Q: A tryptophan sits on a helix in this site, with a tyrosine-bearing stretch and an acidic loop nearby. The target is an SCP domain-containing protein from Tenacibaculum: MNNYPLKLLVLCCALILTSCSSNETEIVDNNPEMSITVSEKSIESDILTLINNYRVNNGFSSLSKLEVIKSQTNNHTNYMIEKNEVSHDFFYQRKEYLTQNASAVSVAENVAYGYSTAESVVNAWVKSDGHKKNIEGDFTHFDITAEKSVDGKWYFTNIFVKQ

The starting binder is an antibody Fv: VH: QVQLQESGGDLVKPGGSLRLSCAASGFTFSSYRMNWVRQAPGKGLEWLSSINGNGRDINYADSVKGRFTISRDNAKNSLYLQMNSLRAEDTAVYYCARFRPPFSGDDPTGYWGQGTLVTVSS VL: QSALTQPPSASGSPGQSVTISCTGTSSIVDGYNDVSWYQQHPGKAPKLMIYEDSERASGVPDRFSGSKSGNTASLTVSGLQAEDEADYFCSSRLDGGRYVFGGGTKLTVL

A model of the two together, with the target as the first chain:
């Protein structure tokens, strides 16, 4: 058995502990000065919006978010940060998880590193034939995780699912 | 002007040890997984080992696991391969390489050094 | 006994097209095991030609193209020229930052 599932579990726990100040939702929720978490993820929602704008402008249906996809994009983005490199490592495990837990009949994935804006990463993906094929694909749902590593650069995992 | 320069290839006897070095320049060395690949005379390429940018994720091919140790010194922009318990079948040109760069705005060109010859012969 | 199978040789005349195959199991060549192609002239280090199955490396002419279907990756060299005579190797990135190389194909320009 390879170590990926164990590292993913640790990364998931670390993510929970990072949003953990999530027991912190109680502490931060009752104080208006704790708005930092809301603004840190605008790049994610911007990317999803830009992808849907691209799809609609090119005759494809828009996609909806699905929270179970987010669990997989979180795990893989943090894995890539830990490994200090972009990859599709363990994609079959993410696909199997989504088949079992989201009734996925097809799954695709785009990854990236080092882009600083939502526009820059989406433009790069649509200029790449392989990544564009995923963005234009016959899917129903998607989600994304963008996280900064300690070097201040973003890692991205965008997953598409057809239910 | 990415450059990779291997050194340390030599003639050694079976059972001996040798340490190879690779000096890197022209890129942010600490951001890239580095690899060792060898090519026996008249044969194909064999991947041996890799080490990620921060040095914490290391992999070996089964043929060298337990005998070879990869390491890096990011302050010196240097990659190393410690080879122990050398065998005649380890005779090859040894390359250091940066394979595929991350998908980014950076130049995706892969880079290889010129290679250094290791001969294991009694 | 490479995990990636290439034909040992291929040939074509100037101006023709030649395709070199690279086949593995589904755990070695699939939709997300990135395949790269390298060109190696005698006495020289390998040079990256194609990465991520079909993307040309910087400075590589567009007569070199890569594709992948099922468990087989392909390198096509169109408009064959004398300088294309070389060894060609495929490689695949495996989970966890490991790699495998094909056995190589010697391309001869007739």
């Amino acid at each position: 058995m390879n170590n990926y599932p164990l590292k993913l579990l640790v990364l998931c726990c670390a993510l929970i502990l990072t949003s953990c100040s999530s027991n912190e939702t109680e502490i931060v929720d009752n104080n208006p000065e704790m708005s930092i978490t809301v603004s840190e993820k605008s790049i994610e929602s911007d990317i999803l919006t830009l992808i849907n704008n691209y799809r609609v402008n090119n005759g494809f249906s828009s996609l909806s978010k699905l929270e179970v996809i987010k669990s997989q994009t979180n795990n893989h983005t943090n894995y890539m940060i830990e490994k200090n490199e972009v990859s599709h490592d363990f994609f079959y495990q993410r696909k199997e998880y989504l088949t079992q837990n989201a009734s996925a009949v097809s799954v695709a994935e785009n990854v990236a590193y080092g882009y600083s804006t939502a526009e820059s990463v989406v433009n790069a993906w649509v200029k790449s034939d392989g990544h564009k094929k995923n963005i234009e694909g016959d899917f129903t749902h998607f989600d994304i995780t963008a996280e900064k590593s300690v070097d201040g650069k973003w890692y991205f995992t965008n997953i598409f699912v057809k239910q | 002007q990415v450059q990779l320069q291997e050194s340390g290839g030599d003639l050694v006897k079976p059972g001996g040890s040798l340490r190879l070095s690779c000096a890197a320049s022209g890129f942010t060395f600490s951001s890239y997984r580095m690899n060792w690949v060898r090519q026996a005379p008249g044969k194909g390429l064999e991947w041996l080992s890799s080490i990620n940018g921060n040095g914490r994720d290391i992999n070996y091919a089964d043929s060298v696991k337990g005998r070879f140790t990869i390491s890096r010194d990011n302050a010196k922009n240097s990659l190393y391969l410690q080879m122990n318990s050398l065998r005649a079948e380890d005779t090859a040109v040894y390359y250091c390489a940066r394979f595929r760069p991350p998908f980014s705005g950076d130049d995706p060109t892969g880079y290889w050094g010129q290679g250094t010859l290791v001969t294991v012969s009694s | 006994q490479s995990a990636l199978t290439q034909p040992p040789s291929a040939s074509g005349s100037p101006g023709q097209s030649v395709t070199i195959s690279c086949t593995g199991t589904s755990s070695i060549v699939d939709g997300y095991n990135d395949v790269s192609w390298y060109q190696q002239h005698p006495g020289k280090a390998p040079k990256l030609m194609i990465y991520e199955d079909s993307e040309r490396a910087s400075g590589v002419p567009d007569r070199f193209s890569g594709s992948k279907s099922g468990n087989t990756a392909s390198l096509t060299v169109s408009g064959l020229q004398a300088e294309d005579e070389a060894d060609y190797f495929c490689s695949s990135r495996l989970d966890g930052g490991r790699y495998v190389f094909g056995g190589g194909t010697k391309l001869t320009v007739l």

How do they meet?

A: Every structure and binding outcome here is predicted, and none is measured. Numbering is sequential along each chain; binder residues carry VH or VL, and the rest are the target's. VH F103 nestles against that tryptophan, W125, and its neighbours Y115 and H131. VH R33 pairs with E85, and VL R93 with both E85 and D89. Each round mutates the best design so far, the parent.

Q: Is binding preserved in the VH D57E + VL D34S + VL G97R variant?

A: No, it's predicted to fall sharply. In the parent, VH D57 forms a salt bridge with K83, while VL D34 and VL G97 graze H88 and D89. The variant can't be placed reliably on the target, so its contacts offer no explanation.

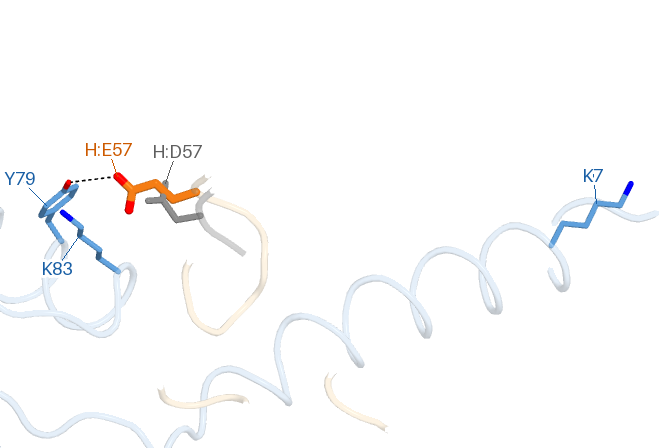
VH D57E near target Y79 and K83, with the old side chain gray, the new one orange and target residues blue. These views use one predicted model apiece and draw its polar contacts as dashes; the description keeps to bonds found in a majority of the models.

Q: Would VH D57Y + VH R100P + VL I28G be a step backward?

A: No, a predicted step forward, and it becomes the parent. VH Y57 gives up the salt bridge but lies against E82 and K83 and hydrogen bonds to E82, which also gains a salt bridge from VH R56. The other two positions make no lasting contact, so the tyrosine is the likeliest contributor, though it isn't tested alone.

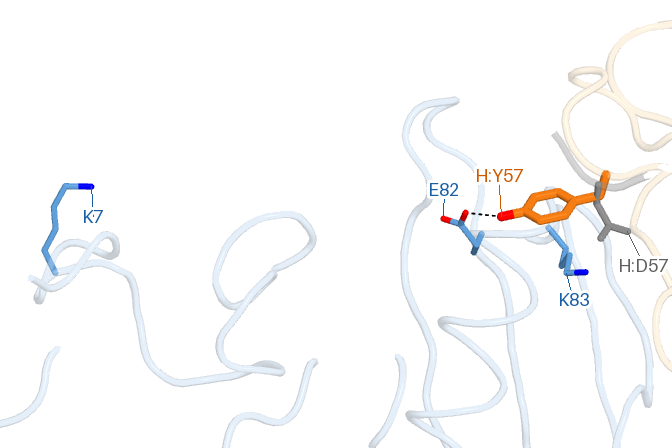
VH D57Y with target E82 and K83.

Q: Is VH N52Y + VL R93H worth pursuing for binding?

A: No, it's modelled to bind far worse. VH Y52 rests on K83 and E85 but lacks the asparagine's hydrogen bond to the K83 backbone. VL H93, shorter than arginine and mostly neutral, loses the salt bridges to E85 and D89, and the VH R56 bridge goes too. The added packing probably can't repay those losses.

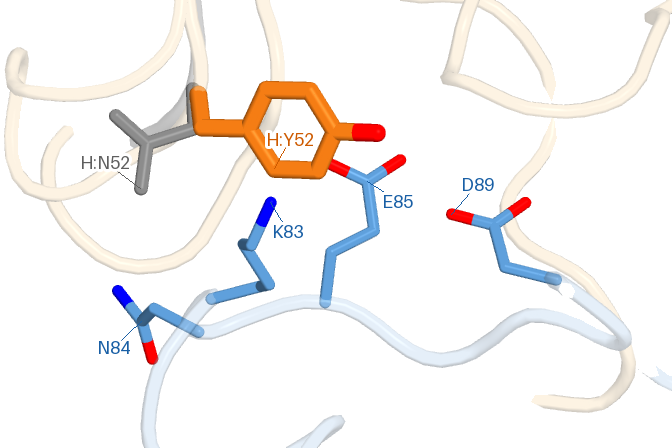
VH N52Y with target K83, N84 and E85.

Q: Would VH F103L + VL G28E + VL D30S bind less well than the parent?

A: No, about as well by prediction, so the parent stays. VH L103 still touches Y115, A124, W125 and H131, dropping S128, and its backbone bonds to Y113. That suggests this pocket doesn't require an aromatic ring. Neither new VL residue holds a contact.

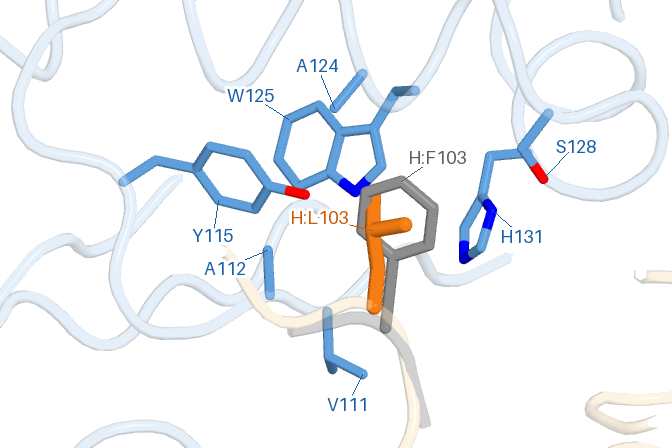
VH F103L among target Y115, A124, W125 and H131.

Q: Would VH G105M + VL G96K be expected to raise or lower binding?

A: Lower it, most likely. Both keep their backbone hydrogen bonds, with VH M105 adding contact to G114 and Y115, and VL K96 to F90. However, VL R93 loses E85, VL E55 loses S128 and VH P102 loses S87. One or both long side chains may nudge the surrounding loops out of place.

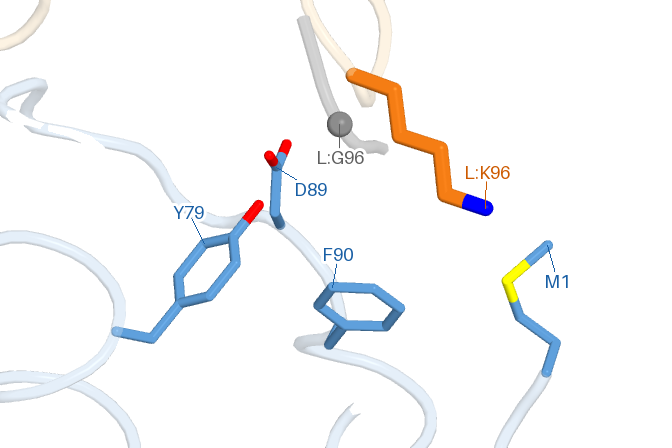
VL G96K with target D89 and F90.

Q: What is the binding consequence of VH P102D + VL D95Q + VL Y99W?

A: Reduced binding, as computed. VH D102 keeps V86 but loses S87. VL Q95 removes a negative charge beside D89, which looks helpful, yet it forfeits the aspartate's packing on F90 and hydrogen bond to that residue's backbone. Those contacts may outweigh the repulsion. VL W99 finds no stable partner.

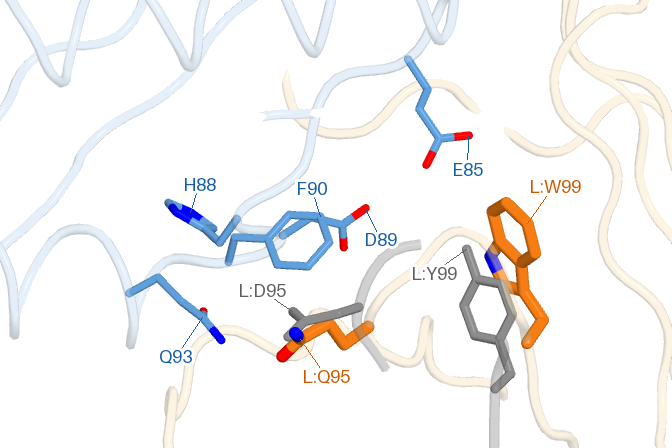
VL D95Q + VL Y99W with target E85, D89 and F90.

Q: Is binding preserved with VH N54H + VL G97A?

A: No, it's predicted to weaken. VH H54 turns a glancing contact with N84 into packing and a hydrogen bond, while VL A97 only brushes E85 and D89. Meanwhile VH R56 loses E82 and VH P102 loses S87, so the local gain seems to come at a cost elsewhere.

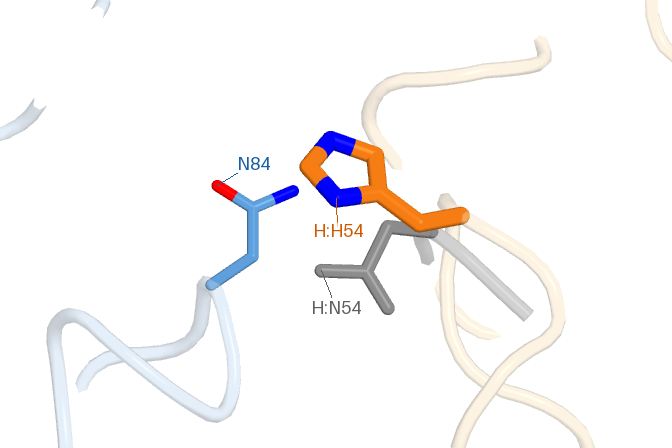
VH N54H beside target N84.

Q: Would VH G105A + VH T109G set this binder back?

A: No, the prediction improves, making this the new parent. VH A105 keeps the backbone bond to Y113 and adds packing on G114 and Y115, while VH F103 gains A112 and VL Y32 loses a hydrogen bond to N134. A methyl group may be all this spot needs, since it reaches the same residues as methionine. VH position 109 has no steady contact either way, but glycine there could affect the loop's shape.

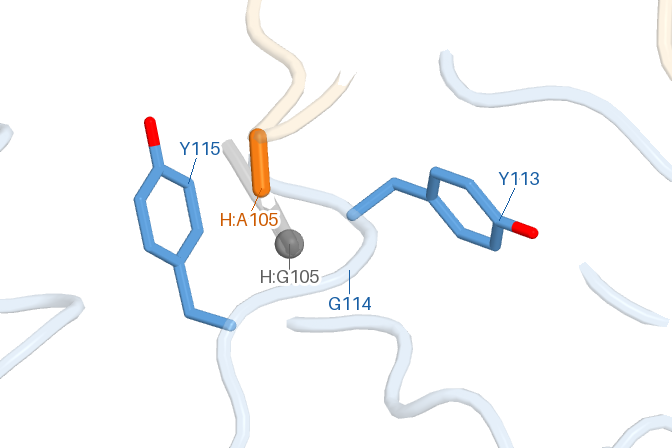
VH G105A with target Y113, G114 and Y115.

Q: Is VH N54R + VL D34E worth pursuing?

A: Not for binding; the prediction is essentially unchanged, and the parent stays. VH R54 leans on N84, VL E34 skims H88 just as the aspartate does, and VL Y32 regains N134. These additions apparently count for little.

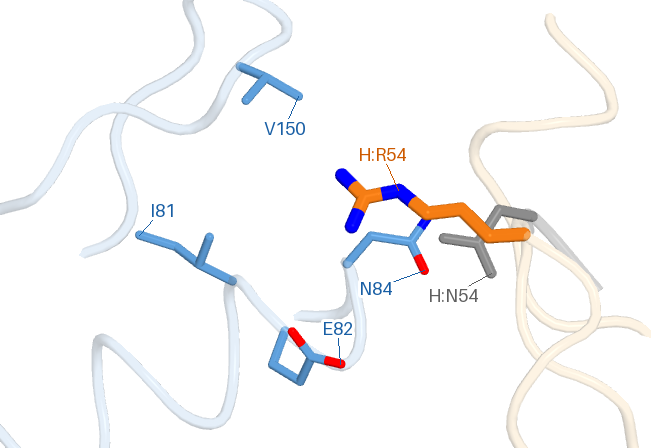
VH N54R near target E82 and N84.

Q: Would VH Y57F + VL Y32V + VL D95K bind less well than the parent?

A: Yes, far less well in the model, and the pose shifts. VH F57 keeps its packing but has no hydroxyl to bond with E82. VL K95 might seem a natural partner for D89, yet it loses both D89 and F90. VL V32 only grazes H88, though the tyrosine has no firm contact in this parent either. The blame can't be assigned to one mutation.

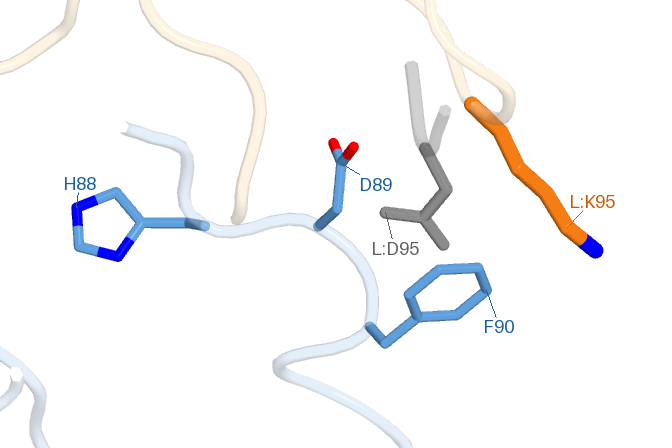
VL D95K with target H88, D89 and F90.

Q: Should VH Y57L + VH S104E + VL V29L raise or lower binding?

A: A large drop is expected, and the antibody adopts a different pose. VH L57 loses the tyrosine's hold on E82 and scarcely reaches K83 and E85. VH E104 lies against S128, whereas the serine skims Y113 and Y115, and VL L29 has no lasting contact. With the whole binder repositioned, cause and consequence are hard to separate.

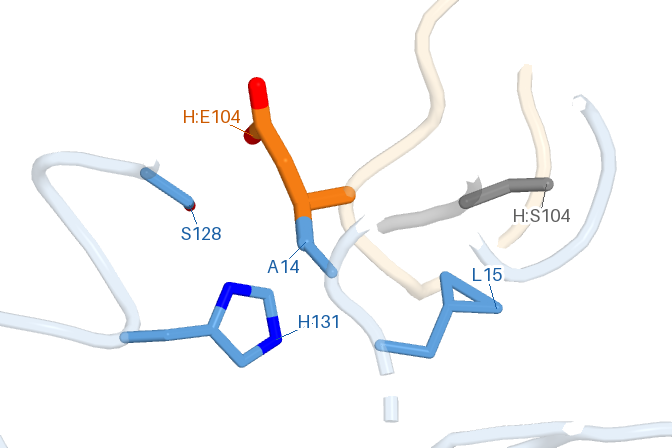
VH S104E near target S128 and H131, with the old binder laid onto the new pose.

Q: How would you summarise the effect of VL Y32A + VL G97S + VL Y99H?

A: Greatly reduced predicted binding. VL A32 touches F91, VL S97 hydrogen bonds to E85, and VL H99 stays unengaged. But VL R93 loses both salt bridges, as it does when mutated in round three, which suggests that they matter and that nearby mutations can disturb them.

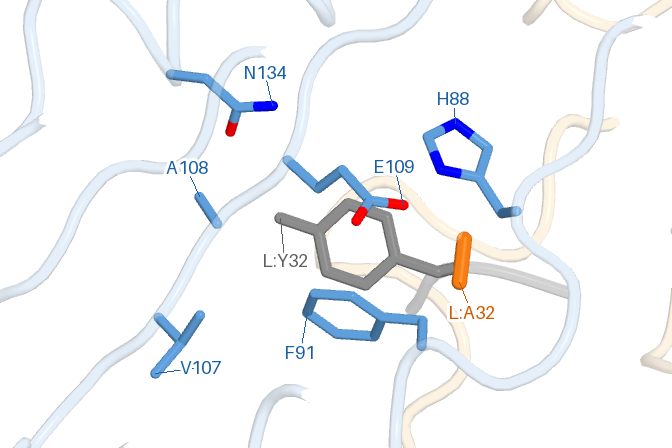
VL Y32A with target H88, F91 and E109.

Q: Does VH F103Y + VL D30E + VL V100I preserve binding?

A: No, computed binding is reduced. VH Y103 leaves the W125 pocket for V86 and V111, and both it and VH A105 lose their backbone bonds to Y113. VH A105 also parts from G114 and Y115. The two VL positions make no steady contact, so a plausible reading is that the pocket can't accommodate the longer, hydroxyl-tipped ring.

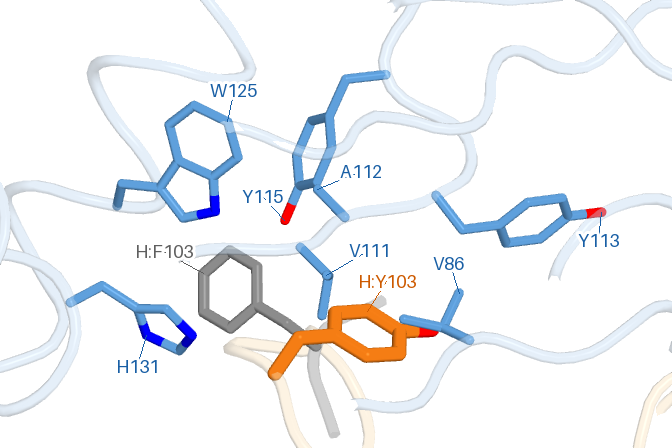
VH F103Y with target V86, V111, Y113 and W125.

Q: Would VL G28D + VL D34E + VL G97N be a step backward?

A: Yes, predicted binding worsens greatly. VL D28 has no stable contact, VL E34 still brushes H88, and VL N97 gains a hydrogen bond to E85, none of which explains the drop. Still, arginine, alanine, serine and asparagine at VL position 97 all appear in losing variants, hinting that this loop depends on glycine's small size or backbone freedom.

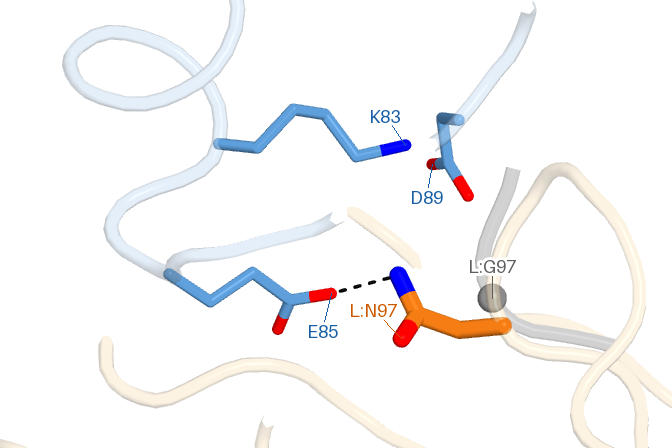
VL G97N with target K83, E85 and D89.

Q: Is VH F103T + VH P108N + VL L94Q worth pursuing for binding?

A: Yes, it's predicted to bind better and is carried forward. VH T103 gives up A124 and S128 but retains A112, Y115, W125 and the backbone bond to Y113. It also hydrogen bonds to H131, so threonine's methyl and hydroxyl may suit this partly polar pocket. VL Y32 regains N134. VH N108 holds no contact and VL Q94 only skims D89, though either could help indirectly.

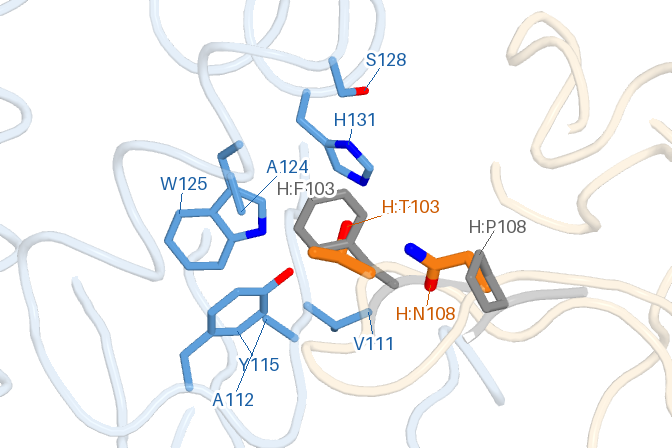
VH F103T + VH P108N with target A112, Y115, W125 and H131.

Q: Which design comes out best overall?

A: That one, with predicted binding far better than the start. It carries VH D57Y + VH R100P + VH F103T + VH G105A + VH P108N + VH T109G + VL I28G + VL L94Q.

Its sequence is: VH: QVQLQESGGDLVKPGGSLRLSCAASGFTFSSYRMNWVRQAPGKGLEWLSSINGNGRYINYADSVKGRFTISRDNAKNSLYLQMNSLRAEDTAVYYCARFPPPTSADDNGGYWGQGTLVTVSS VL: QSALTQPPSASGSPGQSVTISCTGTSSGVDGYNDVSWYQQHPGKAPKLMIYEDSERASGVPDRFSGSKSGNTASLTVSGLQAEDEADYFCSSRQDGGRYVFGGGTKLTVL

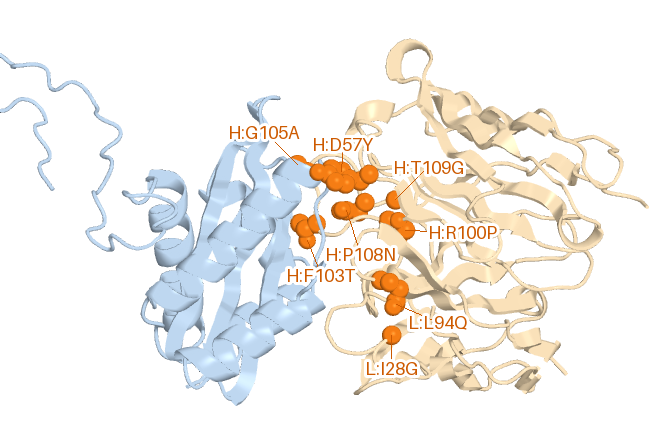
The final complex, with the target pale blue, the binder pale orange and side chains that differ from the start as orange spheres.

Q: What does this target want from a binder?

A: The predictions favor a VH CDR3 whose backbone bonds to Y113 from positions 103 and 105. At VH 103, threonine features in the best design, and phenylalanine and leucine also fit against W125. At VH 105, a small alanine covers G114 and Y115. Over at E82 and K83, tyrosine at VH 57 supplies both packing and a hydrogen bond.

Along the acidic loop, they favor keeping VH R33 and VL R93 for salt bridges, VL D95 for its hold on F90, and glycines at VL 96 and 97. VH N52 bonds to the K83 backbone, and in the final design VL Y32 spans H88, F91 and E109.

They disfavor tyrosine at VH 103, replacing VL G97, and new contacts gained at the expense of existing salt bridges. Because every round combines mutations, each single-position preference remains an inference.